Side-chain replacements in a nanobody directed at a Methylobacterium ANTAR domain-containing protein

The surface that the nanobody covers on its target, an ANTAR domain-containing protein from Methylobacterium, is built from helices and their adjoining loops. It mixes aliphatic side chains, a methionine and a tryptophan with polar and charged groups. All structures and changes in binding described here are computational predictions, not experimental observations.

Target sequence: MARRQDETVTADKIAQVQRLSSALAARVRYAQMVRGPILPAQVDALLAAAMLLQEHGVPWPSLVEQVLHDLAQDLEHPEPSAAAEP

Starting nanobody sequence: QVQLVESGGGSVQAGGSLRLSCAASGNTSSIILVGWFRQAPGKEREGVAALLPRIGIAYYADSVKGRFTVSLDNAKNTVYLQMNSLKPEDTALYYCAALTLEALGSNSRRPRYDYWGQGTQVTVSA

Computed backbone of the complex, before any changes:
């Protein structure tokens, strides 16, 4: 049973995850804005944090929503290339 | 490393429904985004829907909101596109695509879906 001592600090832990997700989202957002490399570890951690918040019924910070939405839309249509791919 | 196979295309009359499947195999745990795209003759390929499979959140183009639904069967590694209230303008070749963690790490400043299926035809007659 994994819900022993951790349940007494669950609210503080969730608040910490919200802050972490905002910080991760800010770093990914910066990379999007400057068209710099998006770091896979930051995206992986951001997705893990967002999933945890959703599982606990806690709303995502608005920056997290924006970043994930923009990531999905920015990948929607690549420019045509010389080596055509379907 | 990842293979995607679409199925479920076909012909239906306007107002009908179809369900497309995108079966993924290979290193599917690396997939962070699955997208559905379509291309009609003489038109540019357009995004229809996208799914964050780890979270279960989906995004939709305005032209299909309320009519199309994306879902995931984790046990089968298969993403579905349920298309209801189909219109003749939905006629297109439909593709699924996946973005993986490897694509992000490949020094791409504009990451792109790095795996694509072969496409499945959907035809909606008036």
């Amino acid at each position: 049973m994994a819900r022993r001592q951790d349940e007494t600090v669950t609210a503080d832990k969730i608040a910490q995850v919200q802050r972490l997700s905002s910080a991760l989202a800010a770093r990914v957002r910066y990379a999007q804005m400057v068209r710099g490399p998006i770091l896979p570890a930051q995206v992986d951690a951001l997705l893990a944090a967002a999933m945890l918040l959703q599982e606990h019924g806690v709303p995502w910070p608005s920056l997290v929503e924006q970043v994930l939405h923009d990531l999905a839309q920015d990948l929607e249509h690549p420019e045509p290339s010389a080596a055509a791919e379907p | 490393q990842v293979q995607l196979v679409e199925s479920g295309g076909g012909s239906v009359q306007a107002g009908g429904s179809l369900r497309l499947s995108c079966a993924a195999s290979g290193n599917t745990s690396s997939i962070i985004l699955v997208g559905w795209f379509r291309q009609a003759p003489g038109k540019e390929r357009e995004g229809v829907a996208a799914l964050l499979p780890r979270i279960g959140i989906a995004y939709y183009a305005d032209s299909v909101k309320g009519r199309f639904t994306v879902s995931l069967d984790n046990a089968k590694n298969t993403v579905y596109l349920q298309m209801n209230s189909l219109k003749p303008e939905d006629t297109a070749l439909y593709y699924c695509a996946a973005l993986t963690l490897e694509a992000l790490g490949s020094n791409s400043r504009r990451p792109r879906y790095d795996y694509w299926g072969q496409g499945t035809q959907v035809t909606v007659s008036a």

Numbering is sequential along each chain and follows no antibody scheme. Residues belong to the binder unless labelled as the target's. Each variant is made from, and compared with, the parent sequence, meaning the best design up to that point.

Carrying P111A, the binder is predicted to bind about as well as the parent sequence. P111 in CDR3 rests against target I38, whereas alanine loses that contact and only grazes target L75. The proline ring appears dispensable in this setting, but its removal brings no clear gain, and P111 is kept.

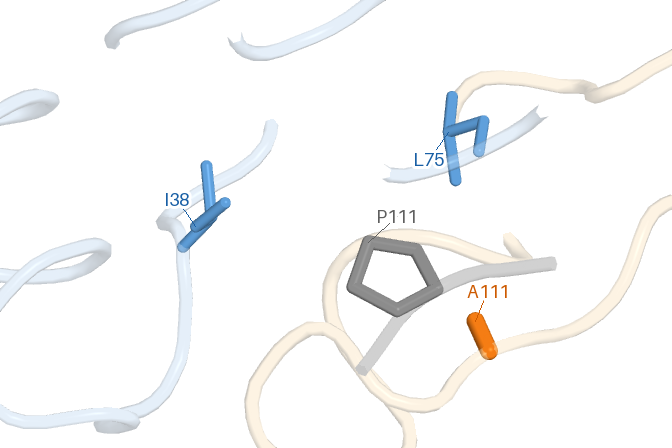
P111A with target I38 and L75; in the close-ups, the old side chain is gray, the new one orange and target residues blue. Only one of the repeated predictions is pictured each time, with dashes for its possible hydrogen bonds; only those that persist from model to model count as bonds in the text.

Engagement of the target by the I55Y variant is predicted to wane sharply. I55 in CDR2 lies against target M51 and W60, and its backbone forms a hydrogen bond with target Q54. With tyrosine, the binder cannot be placed reliably, possibly because the large ring does not fit this nonpolar site.

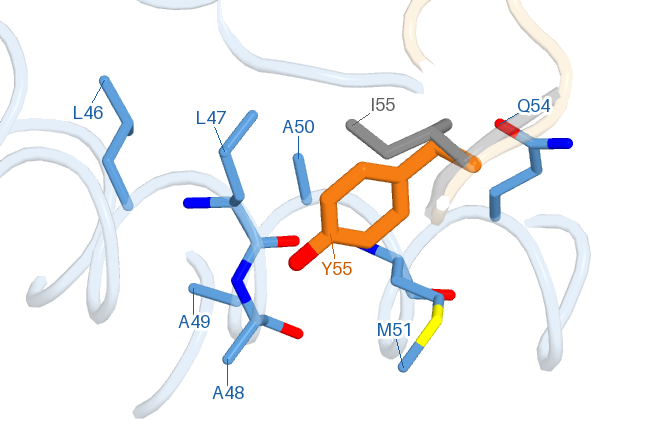
I55Y, laid onto the parent pose, with target L46, L47, A48, A49, A50, M51 and Q54.

When R109L is applied, modelled contact with the target weakens. R109 in CDR3 only brushes target R35 and G36, yet the leucine variant has no well-defined bound position. Such marginal contacts do not explain the loss, and arginine stays.

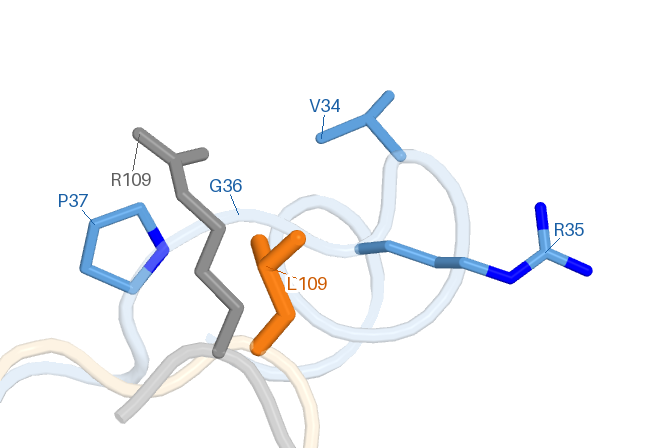
R109L, laid onto the parent pose, with target V34, R35, G36 and P37.

If I55A is made, binding to the target is expected to be far poorer. A methyl group offers little of the surface that isoleucine presents to target M51 and W60, and no dependable complex emerges. Alanine has the same backbone groups for hydrogen bonding to target Q54, so lost side-chain packing is the likelier cause.

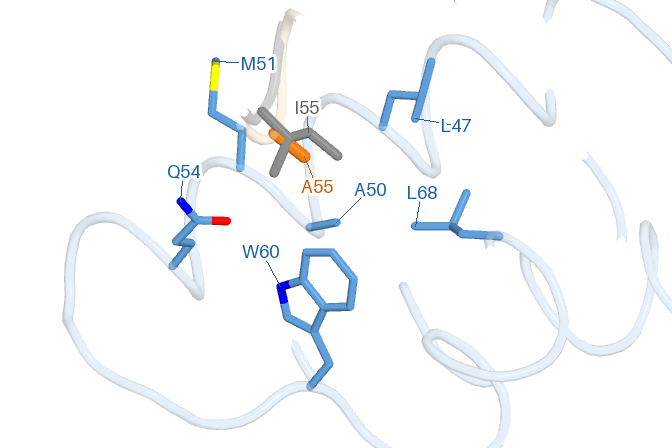
I55A, laid onto the parent pose, with target L47, A50, M51, Q54, W60 and L68.

As a variant of the parent sequence, L104D is predicted to be a much weaker binder. L104 in CDR3 covers target P40 and V43, while the aspartate variant finds no settled position. Neither target side chain can compensate a carboxylate for the water it would shed, which suggests that this patch needs a nonpolar partner.

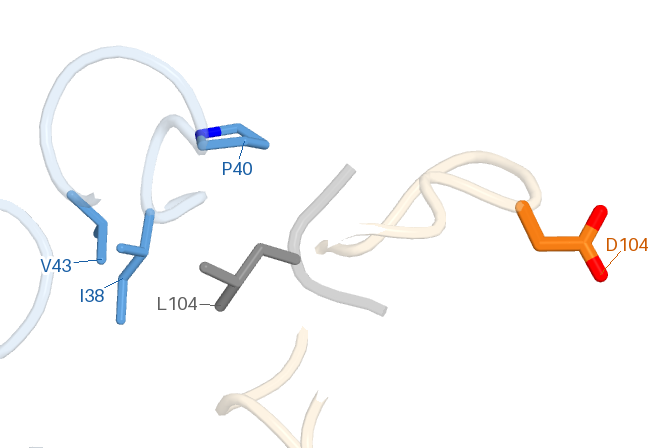
L104D, laid onto the parent pose, with target I38, P40 and V43.

Carrying Y113F, the binder is impaired in predicted binding relative to the parent sequence. Y113 in CDR3 makes only glancing contact with target A72 and L75, but removal of its hydroxyl leaves the binding mode uncertain. The contacts give no clear reason for this, and the starting design remains the parent sequence.

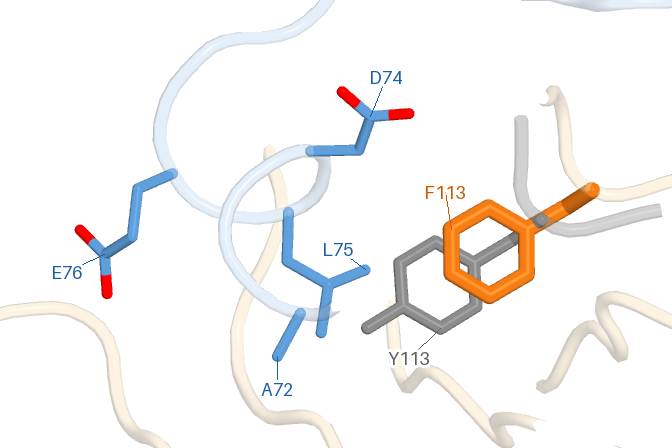
Y113F with target A72, D74, L75 and E76.

Engagement of the target by the I57V variant is computed to intensify. Both isoleucine and valine at this CDR2 position lean on target W60, so the contact survives with a branched side chain that is one carbon smaller. Elsewhere, binder L101 loses its contact with target D44. The smaller residue may let the loop settle more comfortably, although the contacts alone do not account for the gain. I57V is carried forward.

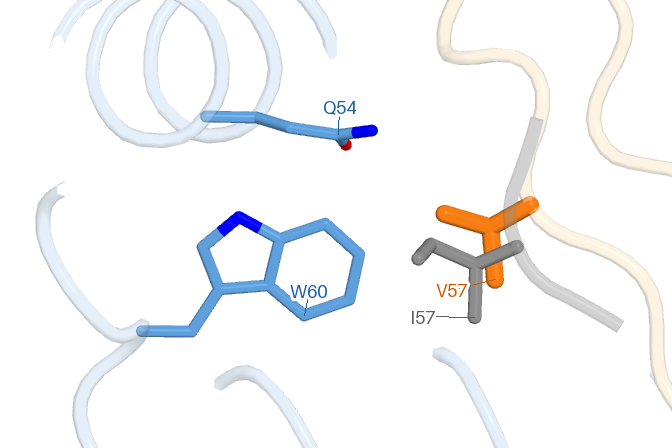
I57V with target Q54 and W60.

When Y59H is applied to the new parent sequence, contact with the target is predicted to weaken greatly. Y59 in CDR2 lies across target H69 and A72, and the histidine variant yields no trustworthy arrangement. The smaller, more polar imidazole probably cannot reproduce the packing of the tyrosine ring, even though both are aromatic.

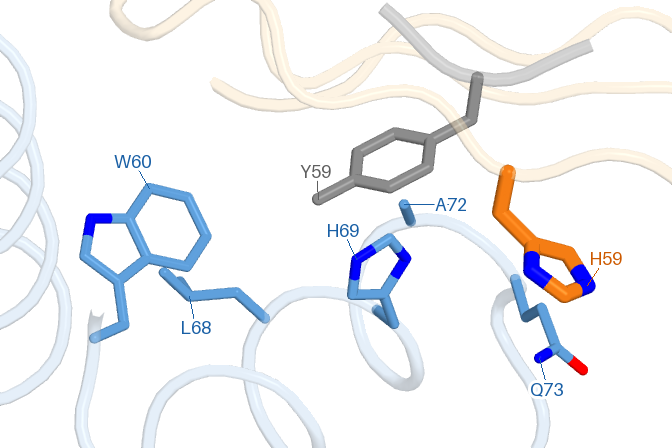
Y59H with target W60, L68, H69, A72 and Q73.

If R54A is made, predicted binding to the target is far poorer. R54 in CDR2 forms a salt bridge with target D44. Alanine has neither the charge nor the reach for that pairing, and the binder loses its defined placement, consistent with the arginine acting as a polar anchor.

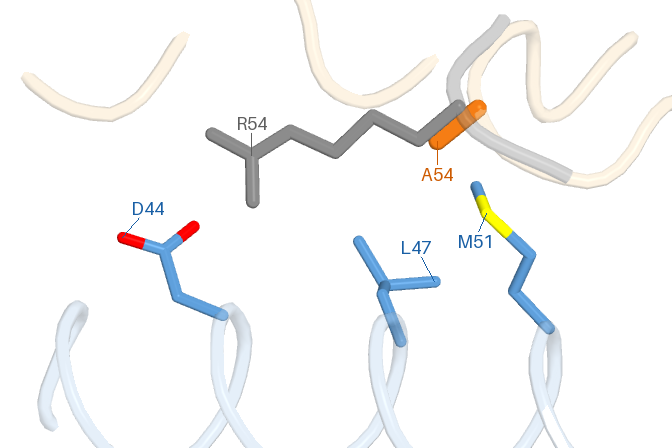
R54A with target D44, L47 and M51.

As a variant of the parent sequence, R54H is modelled as a much weaker binder. The complex held in part by the salt bridge to target D44 is no longer recovered with confidence. Histidine is shorter than arginine and mostly uncharged near neutral pH, so it is presumably a poor partner for the aspartate.

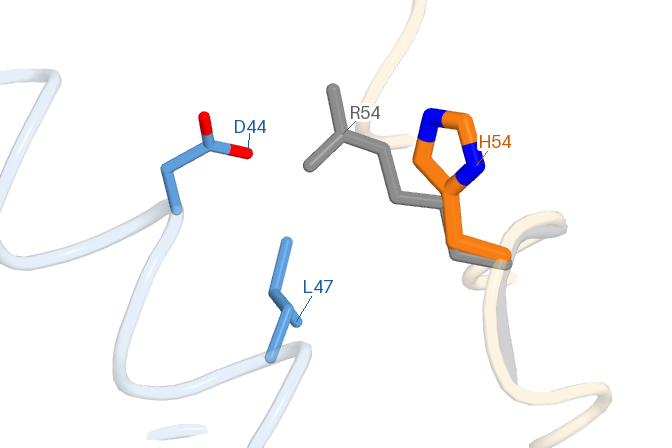
R54H, laid onto the parent pose, with target D44 and L47.

Carrying I55G, the binder is predicted to be severely impaired in binding. In the current parent sequence, I55 nestles among target L47, M51 and W60. Glycine removes the side chain and makes the backbone more flexible, and either effect could explain why the variant has no reliable bound position.

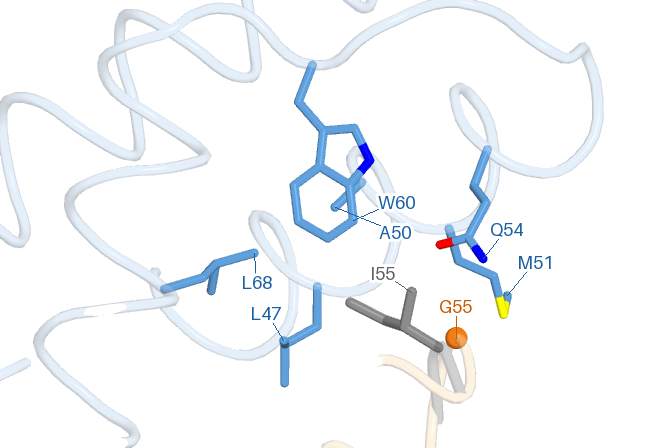
I55G, laid onto the parent pose, with target L47, A50, M51, Q54, W60 and L68.

Engagement of the target by the I55M variant is expected to fall steeply. Methionine is nonpolar and close to isoleucine in size, yet it gives no convincing fit in place of the contacts with target L47, M51 and W60. Taken with the tyrosine, alanine and glycine variants, this suggests that the site selects for the compact, beta-branched shape of isoleucine as well as its hydrophobicity.

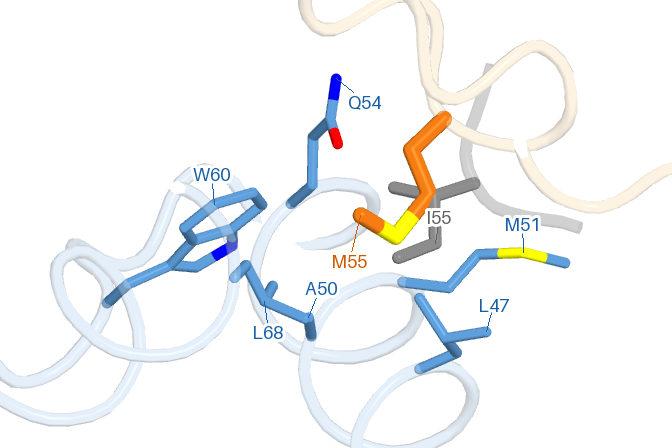
I55M with target L47, A50, M51, Q54, W60 and L68.

When R54N is applied, computed contact with the target weakens drastically. Asparagine can donate hydrogen bonds but cannot form the salt bridge to target D44, and the binder's position becomes uncertain. Alanine, histidine and asparagine all lack both the length and the stable positive charge of arginine, so either property, or both, may matter.

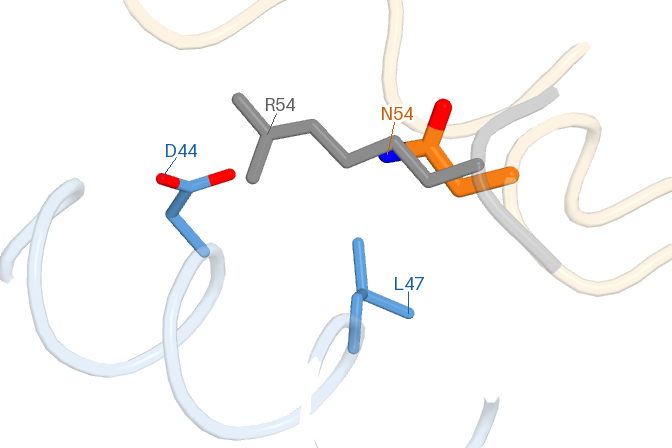
R54N with target D44 and L47.

If I32Y is made, binding to the target is expected to be poorer. I32 in CDR1 touches target L47, and tyrosine reaches both target V43 and L47. The binder shifts, bringing its L33 against target L75 and its G47 into a backbone-to-backbone hydrogen bond with target E76. The larger ring may push the binder into a less favorable overall fit despite these added contacts. I32 is retained.

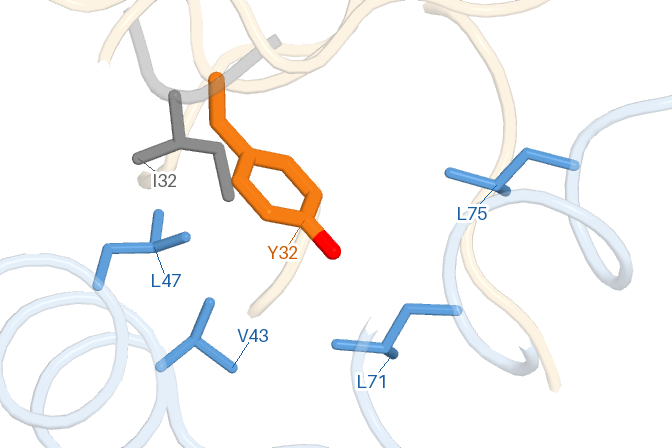
I32Y with target V43, L47, L71 and L75.

As a variant of the parent sequence, L52Y is predicted to be a much stronger binder. L52 in CDR2 contacts target L68, whereas tyrosine spans target L47, L68 and A72 and forms a hydrogen bond with the backbone of target L68. Elsewhere, binder I32 gains contact with target V43 and binder W116 with target P78, while binder I55 loses target L47. The ring probably fills nonpolar space that leucine leaves open, with the hydroxyl fixing it to the target main chain. L52Y is kept, making the parent sequence L52Y+I57V.

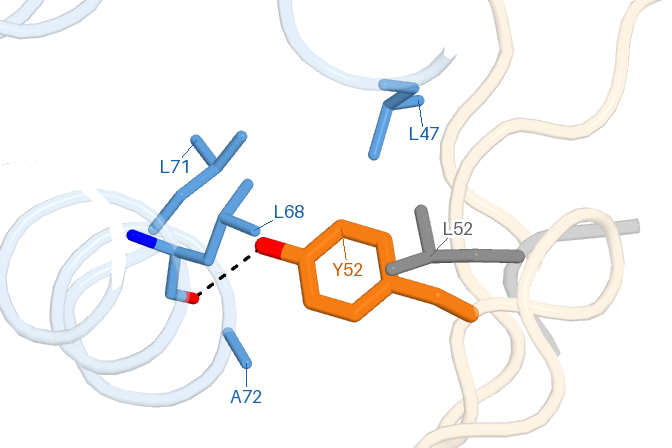
L52Y with target L47, L68, L71 and A72.

Carrying R110K, the binder is essentially unchanged in predicted binding. R110 in CDR3 sits near the like charge of target R35. Lysine remains near that charge, but adds a salt bridge to target D74 and contacts with target D74, L75 and E76. Binder W116 also exchanges target P78 for target H77 and P80. These loop interactions may be too mobile or too exposed to water to give a net gain, and the replacement is not adopted.

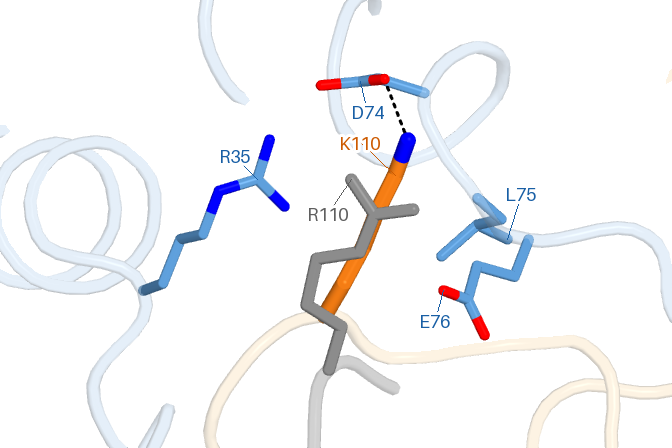
R110K with target R35, D74, L75 and E76.

Engagement of the target by the L101S variant is predicted to strengthen. Serine at this CDR3 position touches target P40, as leucine does, but the binder shifts on the surface. Binder R54 gains a hydrogen bond to the backbone of target D44, binder I55 regains target L47, and the backbone of binder P111 bonds to target Q73. In exchange, binder L99 and Y113 leave target L75, and binder W116 leaves target P78. The benefit seems indirect, with the small polar residue perhaps allowing CDR2 to seat better. L101S joins the parent sequence.

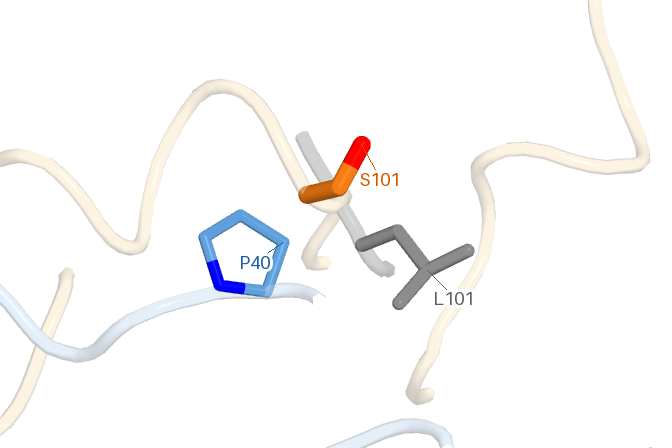
L101S with target P40.

When L33F is applied, contact with the target is expected to weaken severely. L33 in CDR1 fits against target L71 and A72, and the phenylalanine variant cannot be positioned with any certainty. A rigid ring is probably too bulky for the space that leucine occupies, and L33 stays.

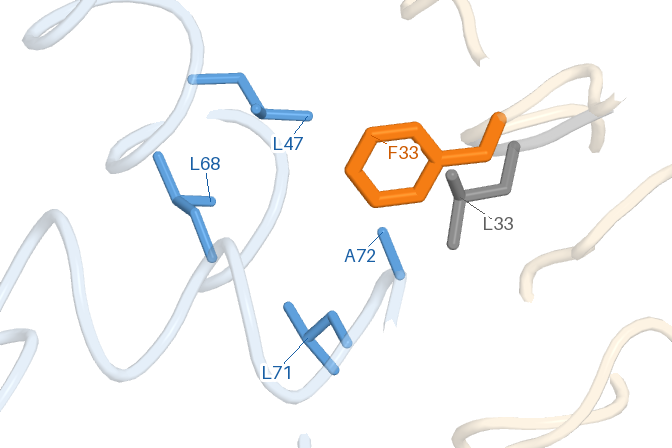
L33F with target L47, L68, L71 and A72.

The best design overall is L52Y+I57V+L101S. It is predicted to bind far better than the starting nanobody, and its interface is modelled with confidence.

Final nanobody sequence: QVQLVESGGGSVQAGGSLRLSCAASGNTSSIILVGWFRQAPGKEREGVAALYPRIGVAYYADSVKGRFTVSLDNAKNTVYLQMNSLKPEDTALYYCAALTSEALGSNSRRPRYDYWGQGTQVTVSA

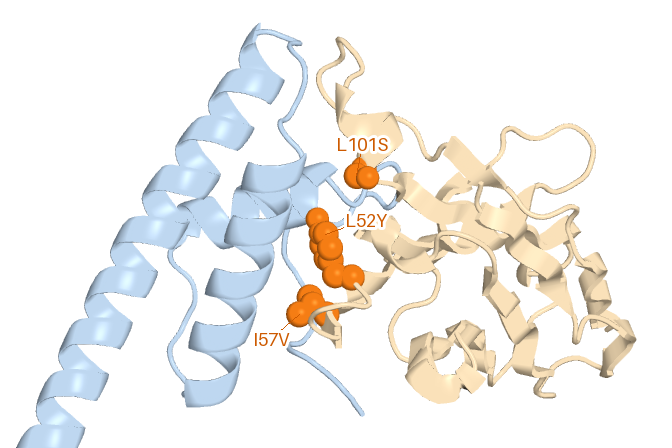
The whole final complex, with the target pale blue, the binder pale orange and the side chains of L52Y+I57V+L101S as orange spheres.

The predictions favor a binder whose CDR2 closely matches the target's helical surface and the adjacent tryptophan. Position 52 is best served by a tyrosine that covers target L47 and L68 and bonds to the backbone of the latter. Isoleucine at 55 fits target L47, M51 and W60, valine at 57 suits target W60, and tyrosine at 59 covers target H69 and A72. Position 54 calls for arginine directed at target D44, which it meets through a salt bridge in earlier designs and through a hydrogen bond to the target backbone in the final one.

Around this core, the predictions favor aliphatic side chains at binder positions 32 and 33, leucine at 104 against target I38, P40 and V43, and serine over leucine at 101. They also favor keeping R109 and Y113, for reasons that are unclear, while lysine at 110 and alanine at 111 are tolerated in the backgrounds tested. They disfavor aromatic rings at 32 and 33, shorter neutral residues at 54, changes of size or shape at 55, histidine at 59 and a negative charge at 104. Additional contacts do not by themselves improve predicted binding, and extra bulk appears to help only where the target has room for it.